The target is a bacterial AlpA family transcriptional regulator, possibly just one domain of it: MNSEPWVTAEDVAQHLGVAKDTVYRWRERKALPAHRVGRLWKFQLSEVDDWVRSGGADEESTGPDKKEFSRR

The starting design is a 91-residue minibinder: SPERFTILGEDAKKPKIEGDYFIYSVTVNGTTFTASIPINSDSTVVTQTGRVTYRREGETETKLYDYELTLYFDEDDENKFFFEIILTEVN

A model of the two together, with the target as the first chain:
Amino acid sequence: MNSEPWVTAEDVAQHLGVAKDTVYRWRERKALPAHRVGRLWKFQLSEVDDWVRSGGADEESTGPDKKEFSRR
Amino acid sequence: SPERFTILGEDAKKPKIEGDYFIYSVTVNGTTFTASIPINSDSTVVTQTGRVTYRREGETETKLYDYELTLYFDEDDENKFFFEIILTEVN
């Protein structure tokens, strides 16, 4: 196998066991590897896995953040 | 020290059009936050800063906050977006 499929944010969410909105935020806030194709973002799971292994998904804090969730 | 917290959520509504901009509104606990993006933008995210009075759930008084609203547009549902609002109390 010499080519890796391009996957979507939904596929990354399922792969990592997180919500899709987390993938969007990690792309923007934590440099989760992504490649822009027009208006879409595409991913390679090997790059995502390497990013996880290097600590990319680790919680980073300059101070405590409190989170509240809107019910919609 | 000033209070700082984040509101996360999602919404599904069309933006209003004002001039050359799409205007998105997010309402949380009776407070409305807005963001604008040029109609011809190909951005998948928009960020807007501002200042708002806001009352946290469980509190009796509103307070003044600086905010940063970020919208993440869903690729699978053209009307859906996720939002992140960072609020920092103004002293």

The site centres on a helical stretch of the target bearing K20, D21, Y24, R25, E28 and R29. It extends to the strand residues R36, L40 and W41 and to a loop near the target's C-terminus. All structures here are computed, and each change in binding reflects a model's assessment of the interface rather than a measurement. Mutations are always in the binder, and each candidate is made from and compared with the current lead, initially the starting design.

What happens with I37T, V52A and T62P, at two strand positions and a loop position that have no steady contact with the target? The predicted effect is strongly positive, and this candidate becomes the current lead. The new residues make no steady contact either, so contacts do not explain the gain. Proline may stiffen its loop, but no one mutation can be credited.

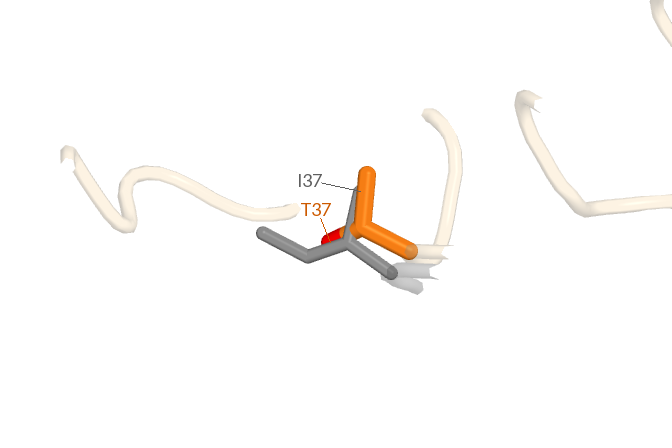
I37T, with no target residue close enough to draw; close-ups show old side chains in gray, new ones in orange and target residues in blue. These views use one predicted model apiece and draw its polar contacts as dashes; some don't hold up in repeat predictions, and the text doesn't count them.

Binder V45 rests against target E28, and binder F82 against target K20, D21 and Y24. How do V45S and F82W fare together? The candidate ranks far lower, and the model cannot place it confidently on the target. Serine offers less nonpolar surface and tryptophan may crowd the helix, so either could be responsible.

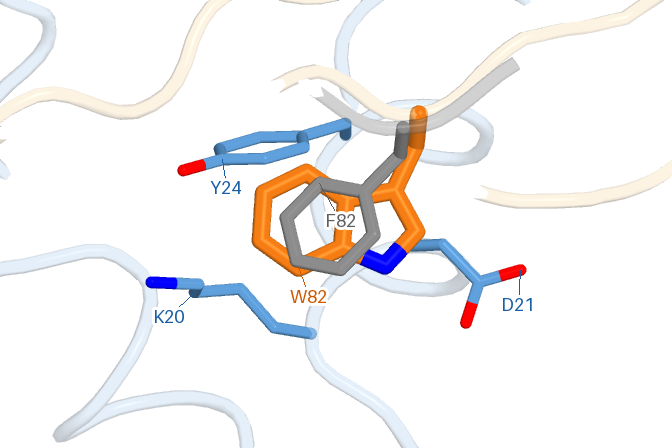
F82W beside target K20, D21 and Y24.

What if F82, lying on those same three target residues, becomes tyrosine (F82Y), along with A12Y at a strand position clear of the target? The pair is predicted to be tolerated, ranking about level, and the lead stays. Y82 keeps all three contacts, plausibly because its ring is much like phenylalanine's. Y12 gains no steady contact, while binder T44 stops packing against target W41.

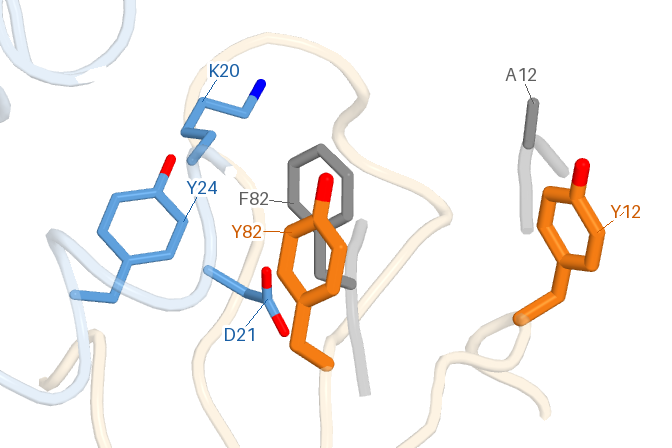
F82Y and A12Y, with target K20, D21 and Y24.

In the current lead, binder loop residue R56 has no steady target contact, and strand residue F73 only grazes target Y24. What do R56L and F73M do? This candidate is predicted to bind better and takes over as lead. L56 stays clear, M73 still just brushes Y24, and binder D74 loses its hydrogen bond to Y24. Nothing in these contacts accounts for the improvement.

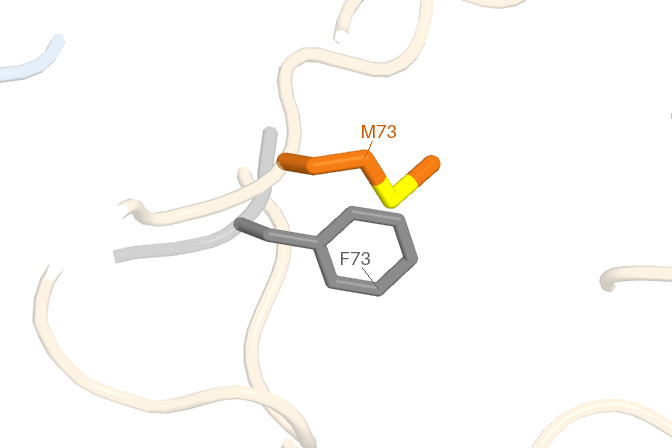
F73M, with no target residue near enough to show.

Binder T44, in a loop, hydrogen-bonds to target W41, while F82 covers target K20, D21 and Y24. Where does T44S with F82Y rank? It scores below the lead. S44 preserves the hydrogen bond, and Y82 stays on D21 and Y24 but leaves K20. Since F82Y was tolerated earlier, the loss of threonine's methyl group may matter, although the different background leaves that uncertain.

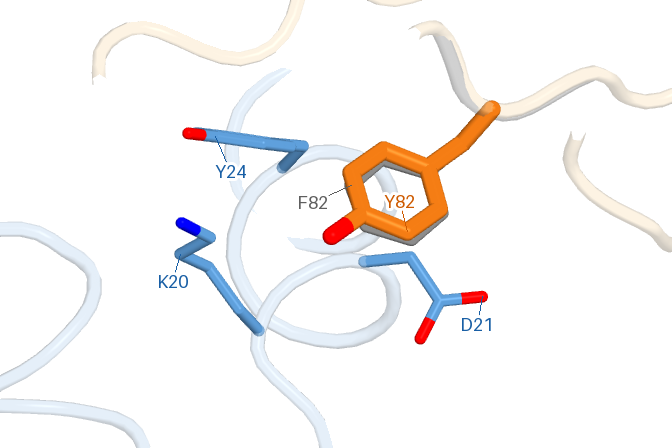
F82Y with target K20, D21 and Y24, the old binder overlaid on the new pose.

Binder E75 lies against target L40, hydrogen-bonds to the backbone of W41, and uses its own backbone to bond to Y24. Binder E84 touches target R25 and forms a salt bridge with R29. What follows from E75M and E84D? The pair is predicted to be very damaging, and no reliable pose emerges. Methionine cannot replace a carboxylate's hydrogen bonding, and the shorter aspartate may struggle to reach R29.

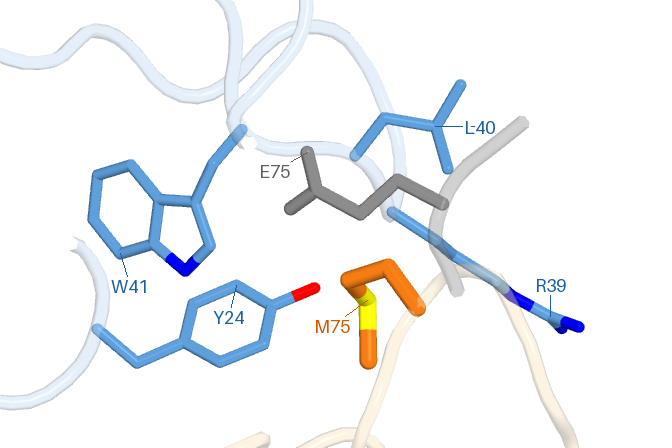
E75M among target Y24, R39, L40 and W41.

Binder T70 hydrogen-bonds to target R29. Binder D76 pairs with target K20 but also sits near the like charge of target E10. How does the lead respond to T70W and D76S? The predicted effect is negative, and the pose shifts. W70 leans on R29 in place of the hydrogen bond, S76 holds K20 by a hydrogen bond instead of a salt bridge, and binder R4 comes close to the similarly charged R29. Weaker polar pairing and this new repulsion may both contribute.

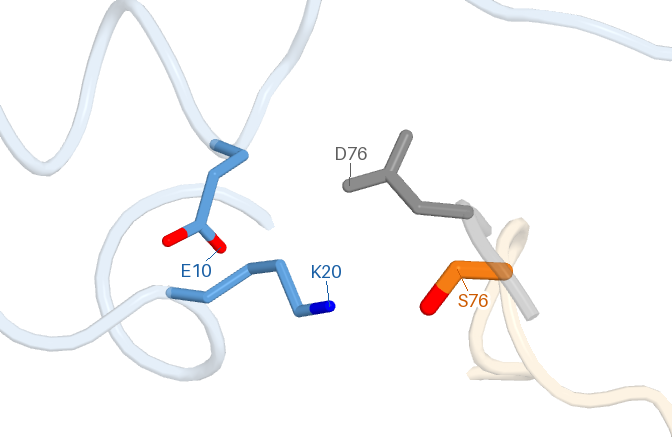
D76S near target E10 and K20.

What about S41A, in a binder loop without steady target contact, together with Y72E, where the tyrosine spans target Y24, R25 and E28? The candidate scores far below the lead and has no dependable pose. Y72E is the likelier cause, since it removes a broad ring and would put a negative charge near E28.

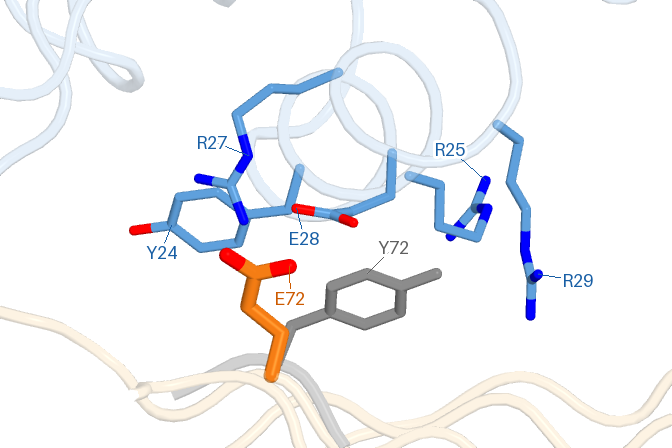
Y72E overlaid on the earlier pose, with target Y24, R25, R27, E28 and R29.

Binder D42 makes a salt bridge with target R39 and a backbone hydrogen bond to R36, while binder E84 engages target R25 and R29. What is the effect of D42A with E84A? Predicted binding is much worse, with no confident placement. Alanine can form neither salt bridge, which suggests that these arginines need acidic partners, though the two losses cannot be separated.

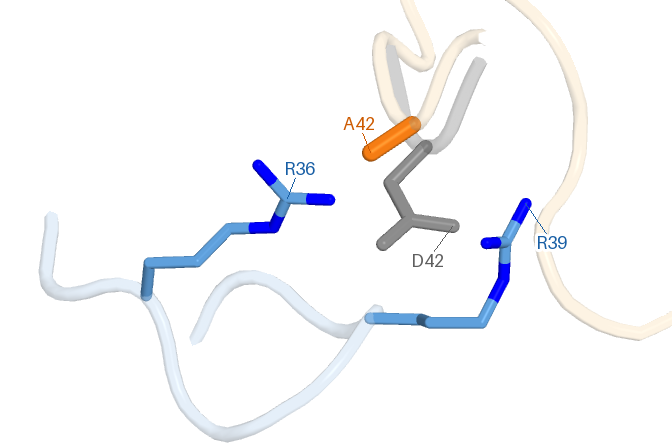
D42A overlaid on the earlier pose, with target R36 and R39.

Binder S41 has no steady contact, binder E68 pairs with target R29, and binder D76 pairs with target K20 close to E10. How do S41K, E68Y and D76T compare with the lead? They rank much lower, and the binding pose is uncertain. Removing two acids and adding a lysine probably makes the binder a poorer match for this largely basic site.

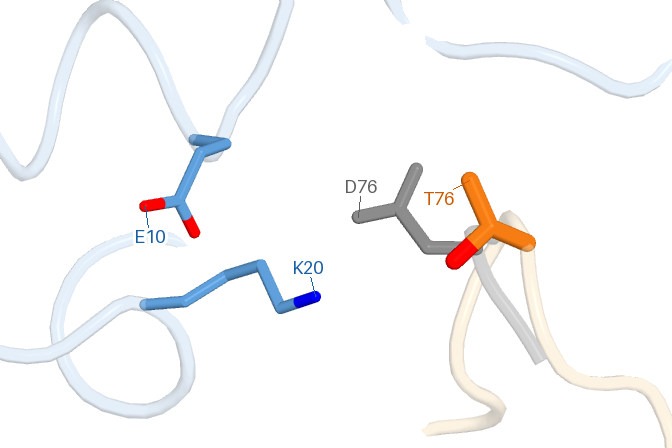
D76T overlaid on the earlier pose, with target E10 and K20.

The rings of binder Y72 and F82 meet at target Y24, with Y72 also touching R25 and E28, and F82 touching K20 and D21. What comes of Y72F and F82M? The predicted effect is strongly negative, and the model finds no convincing pose. Both replacements are hydrophobic, so that property alone seems insufficient. The hydroxyl at 72, the flat ring at 82, or both may be needed.

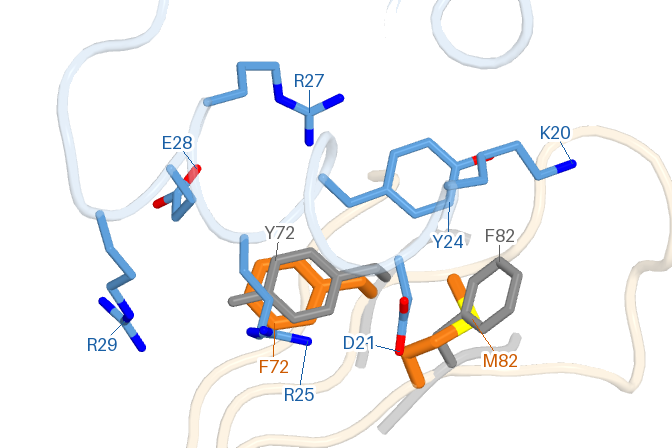
Y72F and F82M, with target K20, D21, Y24, R25, R27, E28 and R29.

Binder D76 and F82 both contact target K20, one through charge and the other through packing that continues over D21 and Y24. What do D76G and F82I give? This candidate is predicted to bind far worse and lacks a trustworthy pose. Glycine gives up the salt bridge and may loosen the loop, while branched isoleucine may fit the helix less well than a ring.

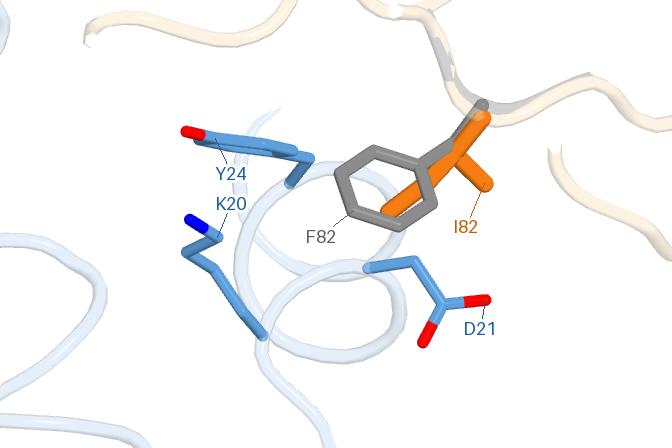
F82I overlaid on the earlier pose, with target K20, D21 and Y24.

Binder R4 makes no steady contact, Y72 lies across target Y24, R25 and E28, and E75 links target Y24, L40 and W41. Where do R4N, Y72E and E75W leave the design? It scores far below the lead, without a settled pose. The ring at 72 is lost again, and a bulky tryptophan at 75 probably cannot reproduce glutamate's bond to the target backbone.

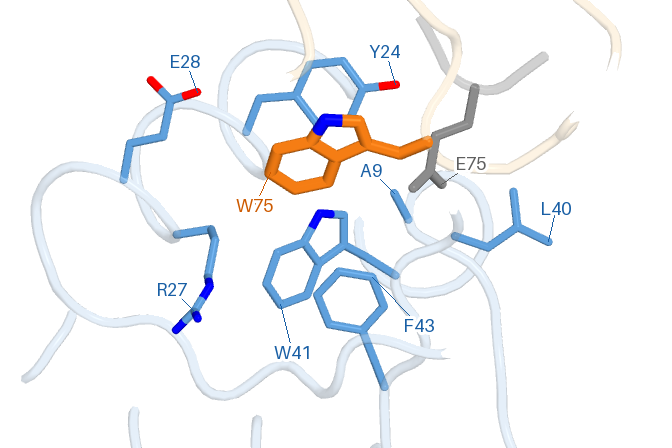
E75W among target A9, Y24, R27, E28, L40, W41 and F43.

Binder L8 sits against target R25, and binder D42 holds target R36 and R39. How does L8W with D42S turn out? The combination is predicted to be highly damaging. W8 touches target P64 instead of R25, and S42 keeps the backbone bond to R36 but has no salt bridge to R39. Tryptophan may be too large for leucine's place, and the lost charge may add to the cost.

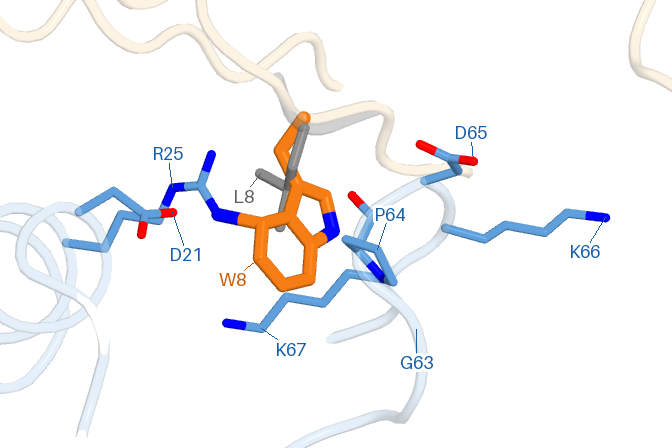
L8W with target D21, R25 and G63 to K67, the old binder overlaid on the new pose.

What if L8, on target R25, becomes polar (L8Q), while E75, at target Y24, L40 and W41, becomes nonpolar (E75M)? The candidate ranks far lower and cannot be placed with confidence. Glutamine may pack less well along the arginine's hydrocarbon stem. E75M has now appeared in two heavy losses, making it a suspect, though never on its own.

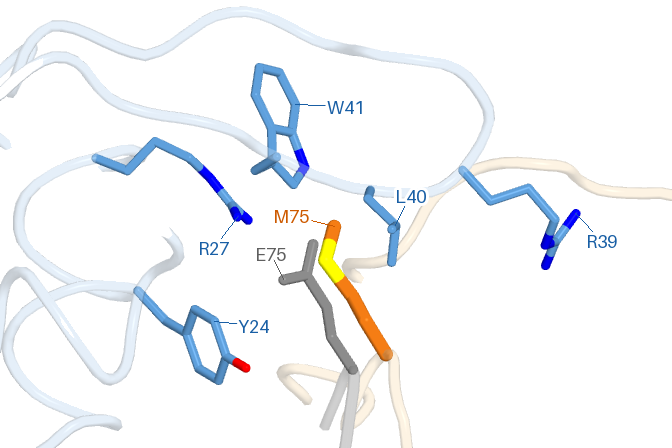
E75M overlaid on the earlier pose, with target Y24, R27, R39, L40 and W41.

Binder E68 and D74 form salt bridges with target R29 and K20, respectively. What do the conservative mutations E68Q and D74E do? Their predicted effect is sharply negative, leaving no reliable pose. One keeps length but drops charge, and the other keeps charge but adds length, so these pairings may be sensitive to charge, reach or both.

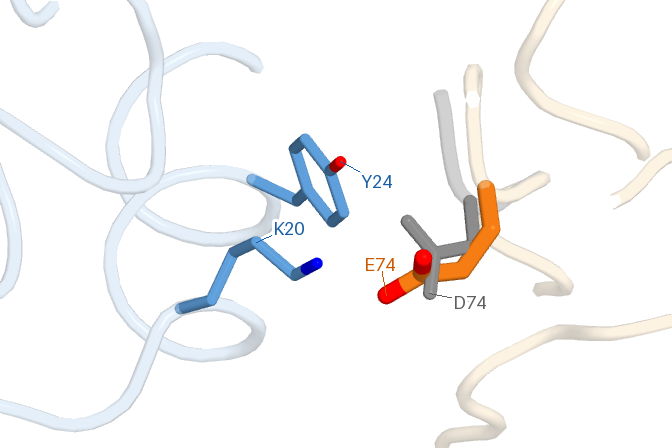
D74E overlaid on the earlier pose, with target K20 and Y24.

Binder F22, on a strand, has no steady target contact, and M73 only brushes target Y24. How does F22E fare with M73F, which restores the original residue? The pair is predicted to be advantageous and becomes the current lead. E22 makes no steady contact and F73 merely grazes Y24, so contacts offer no explanation. Extra negative charge might suit the basic site from a distance, and methionine at 73 is evidently dispensable in this background.

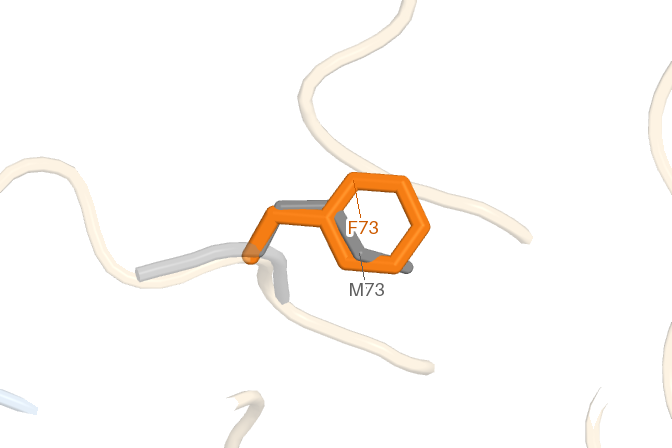
M73F, the old binder overlaid on the new pose, with no target residue in drawing range.

Binder T6 just touches the target's E68, binder D42 engages target R36 and R39, and binder Y54 has no steady contact. What results from T6Y, D42A and Y54R? The candidate is predicted to bind much worse. Y6 reaches target P64 and R54 stays clear, but A42 loses both contacts and binder T44 no longer packs against target W41. This loop's weakened hold is a plausible cause, consistent with the other replacements of D42.

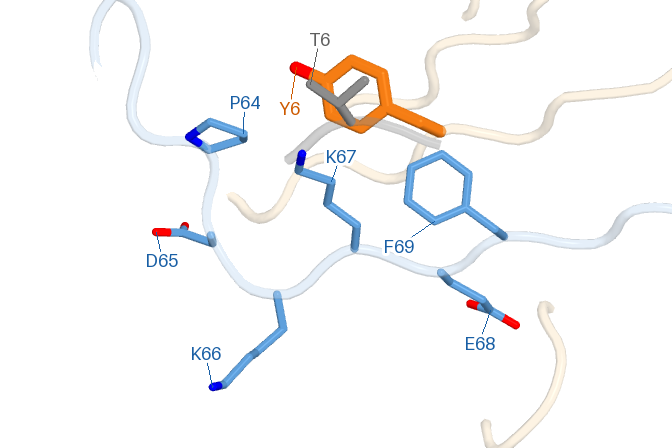
T6Y beside target P64 to F69.

Binder D11 has no steady target contact, while D76 lies between the attraction of target K20 and the repulsion of target E10. What is the outcome of D11Y with D76Q? It ranks far below the lead. Y11 packs against target R72, and Q76 hydrogen-bonds to both E10 and K20. These new contacts seem not to make up for losing two negative charges and the salt bridge.

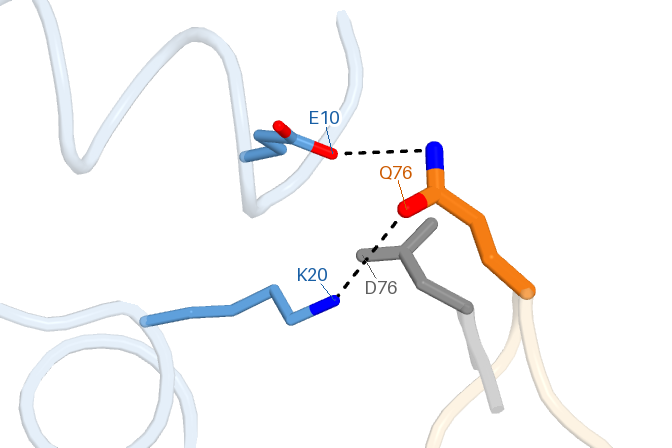
D76Q with target E10 and K20.

The best design carries I37T, V52A, T62P, R56L and F22E, with position 73 back to phenylalanine. It ranks far above the start and has a confidently predicted interface: SPERFTILGEDAKKPKIEGDYEIYSVTVNGTTFTASTPINSDSTVVTQTGRATYRLEGETEPKLYDYELTLYFDEDDENKFFFEIILTEVN

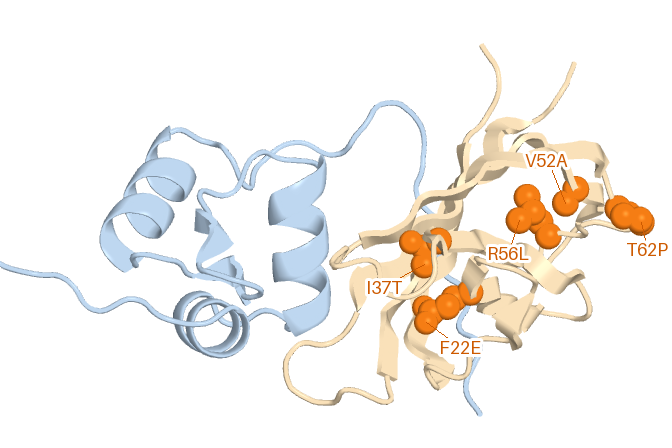
The final complex, with the target pale blue, the binder pale orange and side chains that differ from the start as orange spheres.

The predictions favor a binder that lays aromatic rings on the target helix and surrounds them with acids. Binder Y72 covers target Y24, R25 and E28, and binder F82 covers K20, D21 and Y24, with tyrosine at 82 tolerated in one setting. Modest nonpolar side chains complete the packing: binder L8 on target R25 and F69, and binder V45 on target E28.

Among the polar contacts, the predictions favor binder E68, E84 and T70 around target R29, binder D74 and D76 at target K20, and binder D42 at target R36 and R39. Binder E75 and T44 supply hydrogen bonds to target W41, with E75 also reaching Y24 and L40.

The changes to avoid, by these predictions, are neutralizing or resizing those acids, replacing the rings with nonaromatic side chains, and putting tryptophan at contact positions. Because mutations always came in groups, each individual preference remains an inference. All the retained mutations lie at positions without steady target contact, so the predictions favor preserving the binding face and exploring elsewhere on the binder.